Side-chain swaps in an antibody against a thioredoxin domain

The target is a thioredoxin domain-containing protein from Thermotogae, possibly one domain of a longer chain. An antibody Fv is modelled against a site that spans helices, strands and loops and mixes charged side chains with small nonpolar patches.

Target sequence: MKEITLRELREVTGLVLVDFFSPGCGVCTAIETKLVAVEKDFPSWKFFKINTVENPAVASEYSVFTVPTIVVQTDGREQKRWSRYFSLEDVIEFLHEIDETEG

Starting antibody: VH: QVQLVQSGAEVKKPGASVKVSCKASGYTFTDYAMHWVRQAPGQGLEWMGYIYPYDGGTKYNEKFKGKATMTSDTSASTAYMELSSLRSDDTAVYYCARSSRRTGSSFAYWGQGTTVTVSS VL: DIVMTQSPSTLSASVGDRVTITCKASQSIDIGLAWYQQKPGKAPKLLISDASRLQSGVPSRFSGSGSGTEFTLTISSLQPDDFATYFCQQLFLLPYTFGQGTKLEIK

A model of the two together, with the target as the first chain:
């Protein structure tokens, strides 16, 4: 998964999944490993990760207060997020729902 | 059938304004951004920006901020682009375009174009 | 802004020829590239999206390839209807930008 900055995220368009992580977070590492495998099934999507320690404005600008947090956005508009207690199966199902409405 | 039908050609003097319309049919107007693209005579294509009719949100190419104003009328399924303080180098064909999908994709649907000619 | 550079600017070819048009991006755009065909007095027509995905109703002699910074449009056997101007467009970052165009002319 490509690591980007918050500044770069503001300019990206299209179908985007963003994984907010911090160094030393074991759960973050486990989520990222699974997302790398999922990315292959969604070639139209851009999967990014953002280091919350290196990008401290994520709390104030994106309301990201815990890691891991996954945000799905379309053309810079947030569609859904998951943090704390979630399954990647729910995330994957939502990506499929977006793809179906995209035609 | 998705259709985008634009207003007719305009001839204007420098300093005037023009408002180009793009009437959409065959889809839910509020579900898709409407993009505007210009093409000067014998030139390539330039993306000008978009309006998202759902909430009226806009994004402009910085080059056209202050020149172009994009609006929409959801009850009429019509997008508008107004060009202000016209100059001769604003002479171009102006297209509206909609993406093939709701999100960040290629422009599958185009209006027929509106020629704006600015001359003294 | 991402600069898209097409080559060649003008291409002369005969019916039945294989032609290739190249588009280069000033930075990586992944697969966020479209190809359009435009005939005089007409709006552009979408041919290829996502660098390689052929649009419905576009003849299979058209194909696209590439990722990152270099992309190609290929017409495998040129037909009379294919003489037009071709544009690439990046859709990875705002502002969206087009290549300057390639005019394909009858030799």
């Amino acid at each position: 998964m490509k690591e980007i900055t918050l500044r770069e995220l503001r300019e990206v368009t299209g179908l985007v999944l963003v994984d907010f992580f911090s160094p030393g977070c074991g759960v973050c590492t486990a989520i990222e490993t699974k997302l790398v495998a999922v990315e292959k099934d969604f070639p139209s999507w851009k999967f990014f990760k953002i280091n919350t320690v290196e990008n401290p404005a994520v709390a104030s600008e994106y309301s990201v207060f815990t890691v891991p947090t996954i945000v799905v956005q379309t053309d810079g508009r947030e569609q859904k997020r998951w943090s704390r207690y979630f399954s990647l199966e729910d995330v994957i199902e939502f990506l499929h729902e977006i793809d179906e409405t995209e035609g | 059938q998705v259709q985008l039908v634009q207003s007719g050609a305009e001839v204007k003097k420098p300093g005037a304004s023009v408002k180009v319309s793009c009437k959409a049919s065959g889809y839910t107007f509020t579900d898709y951004a409407m993009h505007w693209v210009r093409q000067a005579p014998g030139q390539g294509l330039e993306w000008m920006g978009y309006i998202y009719p759902y909430d009226g949100g806009t994004k402009y190419n910085e080059k056209f901020k202050g020149k172009a104003t994009m609006t929409s009328d959801t009850s009429a399924s019509t997008a508008y682009m107004e060009l202000s303080s016209l100059r001769s180098d604003d002479t171009a064909v102006y297209y509206c375009a909609r993406s093939s999908r709701r999100t960040g994709s290629s422009f599958a649907y185009w209006g027929q174009g509106t020629t704006v000619t600015v001359s003294s | 802004d991402i600069v898209m550079t097409q080559s060649p600017s003008t291409l002369s070819a005969s019916v039945g020829d294989r032609v290739t048009i190249t588009c280069k991006a000033s930075q990586s755009i992944d697969i966020g590239l479209a190809w359009y065909q435009q005939k005089p007095g007409k709006a552009p027509k979408l041919l290829i999206s996502d660098a390689s995905r052929l649009q419905s109703g576009v003849p299979s002699r058209f194909s696209g390839s590439g990722s990152g910074t270099e992309f190609t449009l290929t017409i495998s056997s040129l037909q009379p209807d294919d003489f037009a101007t071709y544009f690439c467009q990046q859709l990875f970052l705002l502002p969206y930008t087009f290549g300057q165009g390639t005019k394909l002319e009858i030799k």

H: and L: mark the antibody's heavy and light chains, and residues without a prefix belong to the target. Numbering is sequential along each chain. All structures, and whether each swap helps or hurts binding, are computed and have not been checked by measurement. Each trial alters the template, meaning the best design so far, and is compared with it.

Trial 1. Q: In CDR-H3, H:S100 has no steady target contact, while L:F92 in CDR-L3 lies against K46 and F48 and shares a backbone hydrogen bond with T13. What do H:S100G and L:F92M do together? A: The pair is predicted to be severely damaging, and the template stays. No reliable pose emerges. Losing the aromatic ring or loosening CDR-H3 with glycine could each be responsible.

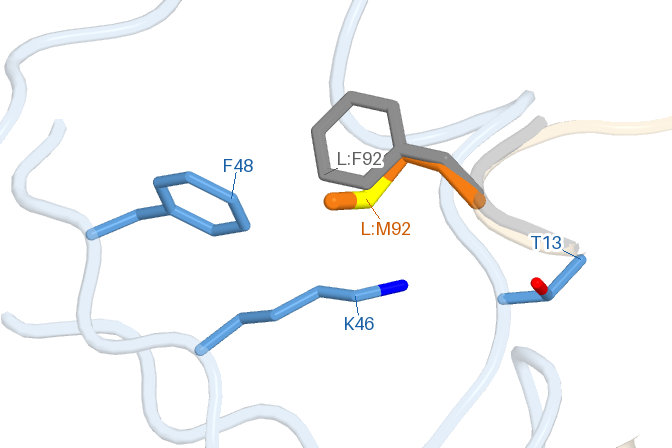
L:F92M near T13, K46 and F48, with the old side chain gray, the new one orange and target residues blue, as in all the close-ups. These views use one predicted model apiece and draw its polar contacts as dashes; the text follows the consensus of the predictions, so the two can differ.

Trial 2. Q: L:L91 in CDR-L3 makes a backbone hydrogen bond to T13. How does L:L91D fare? A: It is computed to be unfavorable and is dropped. The complex is too uncertain for its contacts to be read, but a negative charge may be costly in a position suited to a neutral residue.

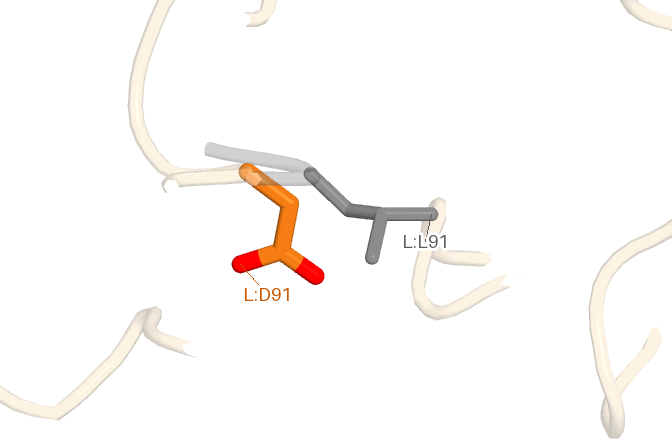
L:L91D, with no target residue near enough to be drawn.

Trial 3. Q: H:A33 in CDR-H1 makes no lasting contact with the target. What follows from H:A33Y? A: The swap is predicted to be tolerated, with about the same result as the template, and is not kept. The tyrosine rests against D75, and L:L94 gains packing with E11. These added contacts bring no evident benefit.

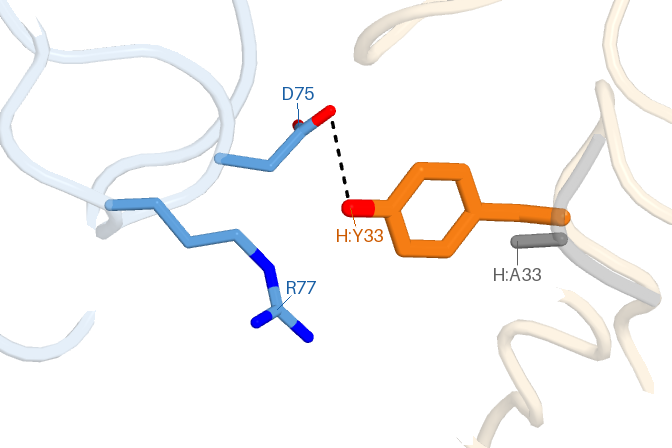
H:A33Y beside D75 and R77.

Trial 4. Q: L:I31 in CDR-L1 has no steady contact, whereas L:F92 meets T13, K46 and F48. What is the effect of L:I31T with L:F92H? A: This variant is computed to be strongly unfavorable and is set aside. It cannot be placed confidently on the target. Histidine may be too polar to replace phenylalanine against F48, although the CDR-L1 swap could also contribute.

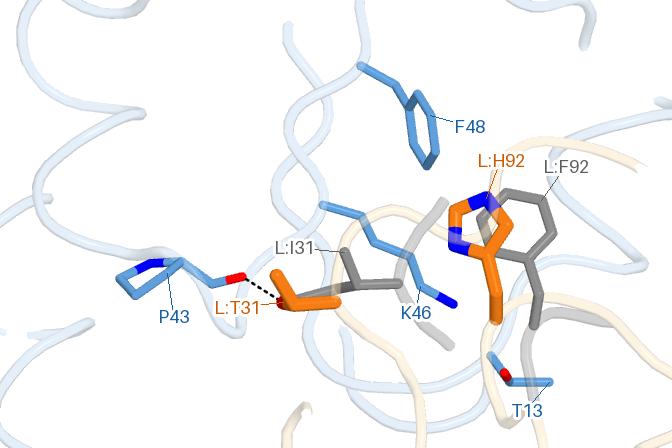
L:F92H and L:I31T with T13, P43, K46 and F48.

Trial 5. Q: H:R102 in CDR-H3 has a backbone hydrogen bond to the target's E102, and L:Y96 in CDR-L3 leans on T13. What happens with H:R102Y and L:Y96S? A: Together they are predicted to be highly damaging, so neither is kept. With no trustworthy pose, the cause is open. One swap removes a positive charge near an acidic helix, and the other removes a ring beside T13.

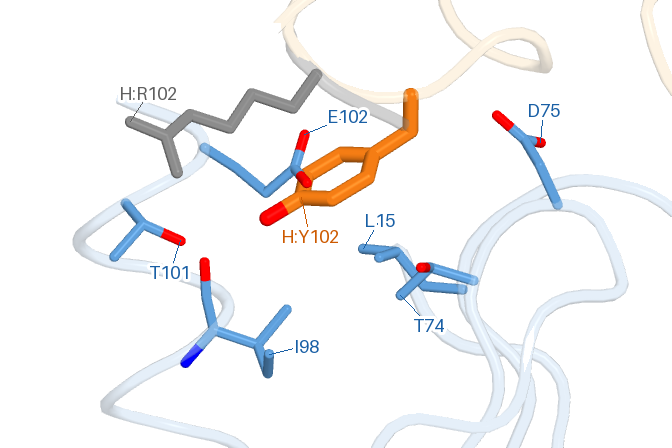
H:R102Y among L15, T74, D75, I98, T101 and E102.

Trial 6. Q: With the same contacts to E102 and T13 in place, how do H:R102I and L:Y96W compare with the template? A: They are computed to be very unfavorable and are discarded. The binding mode is again unresolved. Both pairs at these positions remove the arginine, which suggests that it matters, but neither tests it alone.

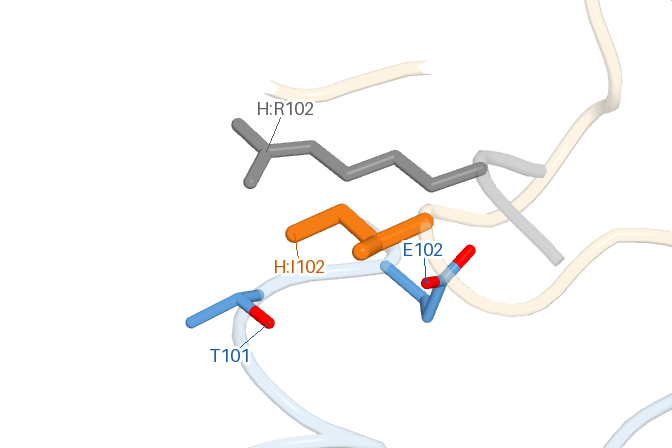
H:R102I next to T101 and E102.

Trial 7. Q: L:G32 in CDR-L1 has no consistent contact with the target. What does L:G32S do? A: It is predicted to be advantageous and enters the template. The serine only grazes K46, which hardly explains the gain. It may steady the loop, since serine allows fewer backbone shapes than glycine while adding little bulk.

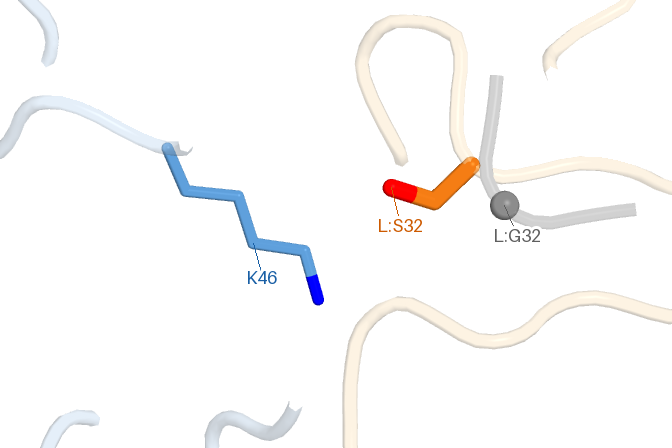
L:G32S beside K46.

Trial 8. Q: In CDR-H3, H:R101 lies against E102, while H:T103 nestles among G14, L15 and T74 and holds E102 through hydrogen bonds, including a backbone one. What comes of H:R101E with H:T103S? A: The combination is predicted to be severely damaging and is not adopted. No dependable pose is found. Glutamate may repel E102, and serine lacks the methyl group that probably helps threonine fill its niche.

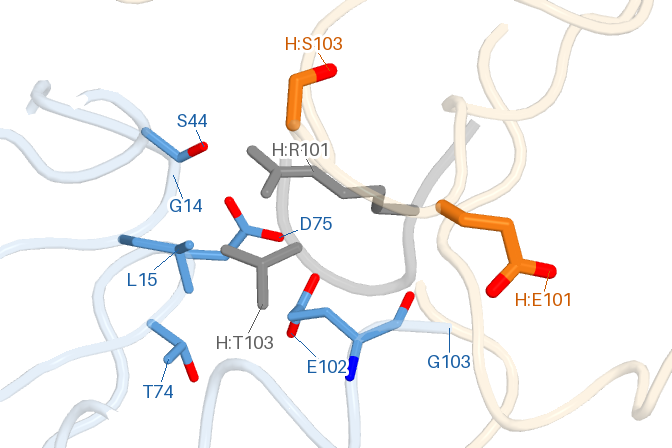
H:T103S and H:R101E with nearby target residues, including G14, L15, T74, D75 and E102.

Trial 9. Q: H:A33 still lacks a steady contact, and L:Y96 now both touches T13 and hydrogen-bonds to it. What results from H:A33Y with L:Y96L? A: The pair is computed to be favorable, and both swaps join L:G32S in the template. H:Y33 sits against D75 and hydrogen-bonds to R77, L:L96 only brushes T13, and H:R102 gains contact with T101. The smaller leucine may let the heavy chain settle differently. H:A33Y alone was neutral on the earlier template and L:Y96L is untested alone, so neither can take sole credit.

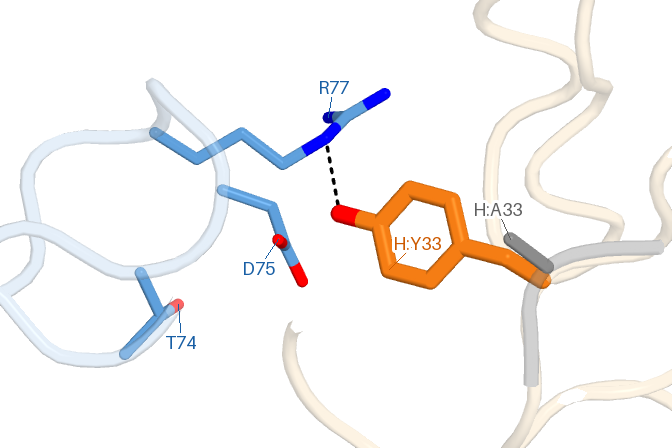
H:A33Y with T74, D75 and R77.

Trial 10. Q: H:D55 in CDR-H2 forms a salt bridge with R77, and H:T103 contacts G14, L15, T74 and E102. How do H:D55T and H:T103R fare? A: They are computed to be strongly unfavorable, leaving the template as it is. The pose is too uncertain to interpret. Threonine cannot preserve the charge pair with R77, and arginine may be too long for the space at H:103, so either could account for the loss.

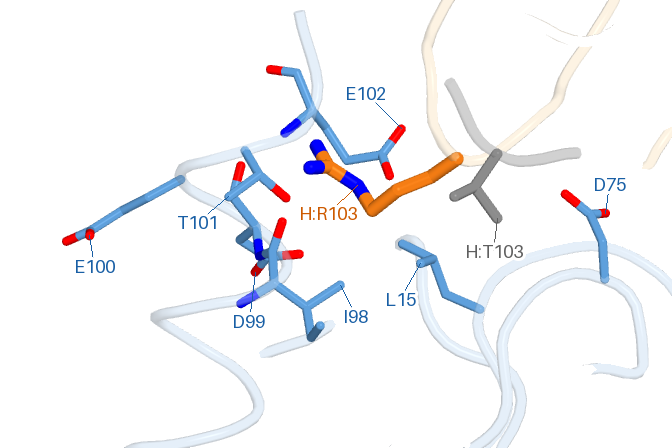
H:T103R near L15, D75 and the stretch from I98 to E102.

Trial 11. Q: L:L91 still meets the target through a backbone hydrogen bond to T13. What is the effect of L:L91T? A: This swap is predicted to be advantageous and is carried forward. The same bond remains, so the contacts do not explain the improvement. Taken with the aspartate result, it suggests that a compact, uncharged side chain supports this part of CDR-L3.

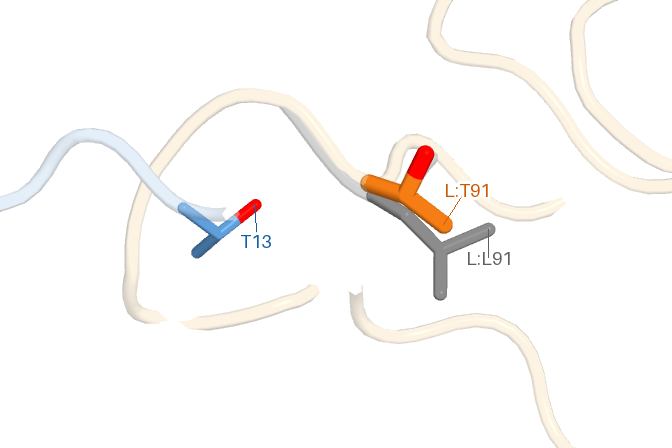
L:L91T beside T13.

Trial 12. Q: L:S28 in CDR-L1 only just reaches K2. What happens with L:S28Y? A: It is predicted to be tolerated, with no clear change, and the template keeps serine. The ring makes fuller contact with K2, but packing against a flexible lysine at the edge of the site may be worth little.

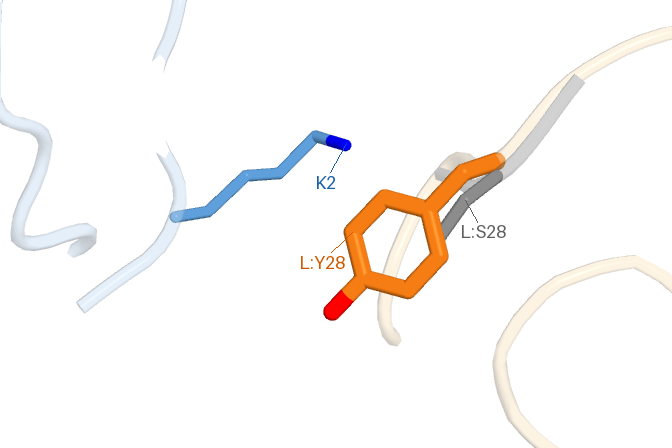
L:S28Y beside K2.

Trial 13. Q: The ring of H:Y52 in CDR-H2 rests on R77. How does H:Y52L compare? A: The swap is computed to be about neutral, and tyrosine stays. Leucine also lies against R77, which suggests that nonpolar bulk is enough here, whether aromatic or not.

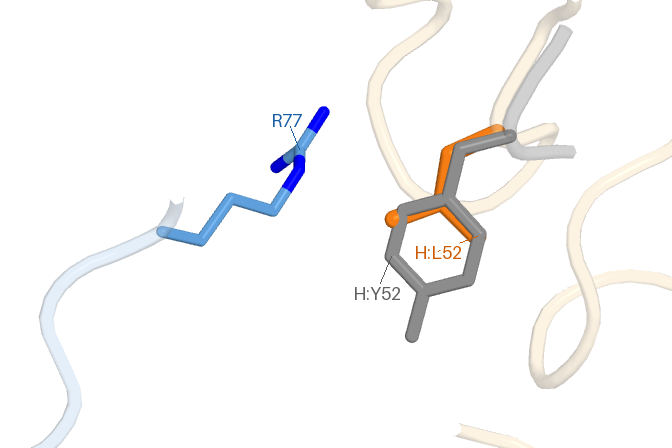
H:Y52L beside R77.

Trial 14. Q: L:L94 in CDR-L3 pairs its backbone with that of E11 and presses against T13. What follows from L:L94G? A: It is predicted to be damaging, so leucine is retained. The hydrogen bond to E11 survives, but the packing with T13 disappears. That lost contact, perhaps along with a more flexible loop, is the likely cost.

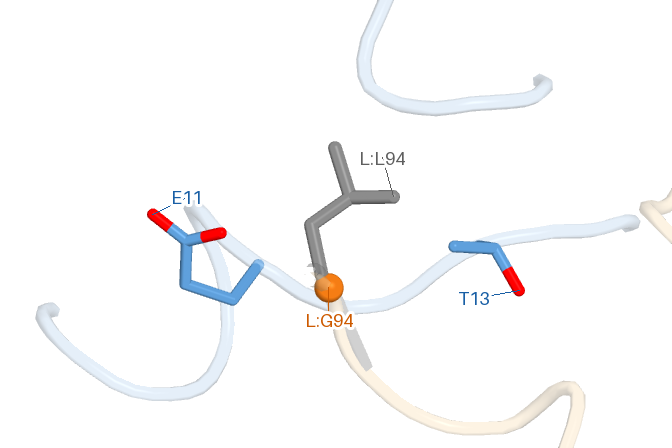
L:L94G with E11 and T13.

Trial 15. Q: L:S32 in CDR-L1 makes glancing contact with K46. What does L:S32V do? A: Valine is computed to be strongly unfavorable and is not kept. It packs more fully against K46, so the contacts alone do not explain the loss. Since serine outperforms both glycine and valine, the position may suit a small polar group and be crowded by a branched nonpolar one.

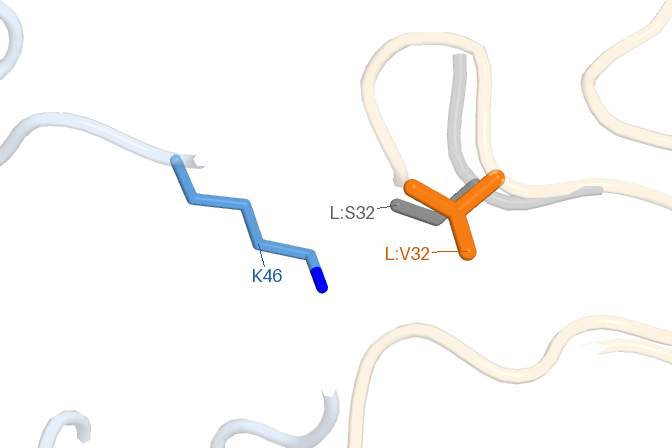
L:S32V beside K46.

The best design overall is the template from trial 11, which carries H:A33Y, L:G32S, L:L91T and L:Y96L. It is computed to be far more favorable than the start, and its interface is modelled with moderate confidence.

Final antibody: VH: QVQLVQSGAEVKKPGASVKVSCKASGYTFTDYYMHWVRQAPGQGLEWMGYIYPYDGGTKYNEKFKGKATMTSDTSASTAYMELSSLRSDDTAVYYCARSSRRTGSSFAYWGQGTTVTVSS VL: DIVMTQSPSTLSASVGDRVTITCKASQSIDISLAWYQQKPGKAPKLLISDASRLQSGVPSRFSGSGSGTEFTLTISSLQPDDFATYFCQQTFLLPLTFGQGTKLEIK

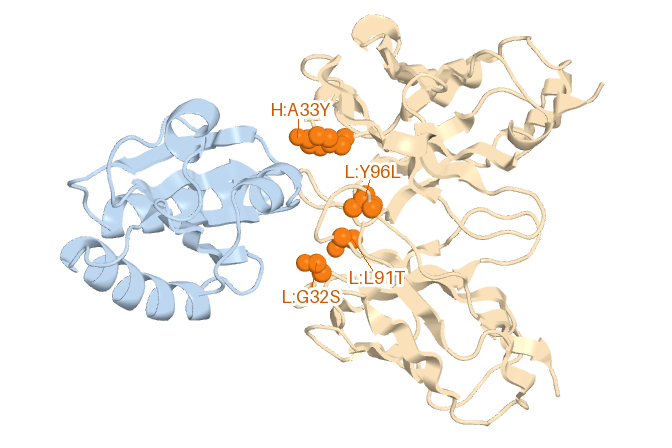
The whole final complex, with the target pale blue, the antibody pale orange and the side chains that differ from the start as orange spheres.

The predictions favor a binder that lays CDR-L3 along the target's E11 to T13, with backbone hydrogen bonds from L:T91, L:F92 and L:L94. Nonpolar side chains complete this contact: phenylalanine at L:92 against K46 and F48, leucine at L:93 against E11 and V12, and leucine at L:94 against T13. Nearby, small uncharged polar residues do best among those tried, with threonine at L:91 and serine at L:32.

On the heavy chain, the favored design surrounds R77 with an acid at H:55, a tyrosine hydroxyl at H:33 (adopted together with leucine at L:96) and a bulky residue at H:52, where leucine serves about as well as tyrosine. In CDR-H3, H:T103 fits among G14, L15 and T74 while bonding to E102, H:R102 bonds to the backbone of T101, and H:G104 makes a backbone bond to D75.

The predictions argue against aspartate at L:91, glycine at L:94 and especially valine at L:32. They also suggest caution in replacing L:F92, H:D55 or H:R101 through H:T103, although those large losses all come from paired swaps. Extra packing alone, as against K2, K46 or D75, does not improve predicted binding.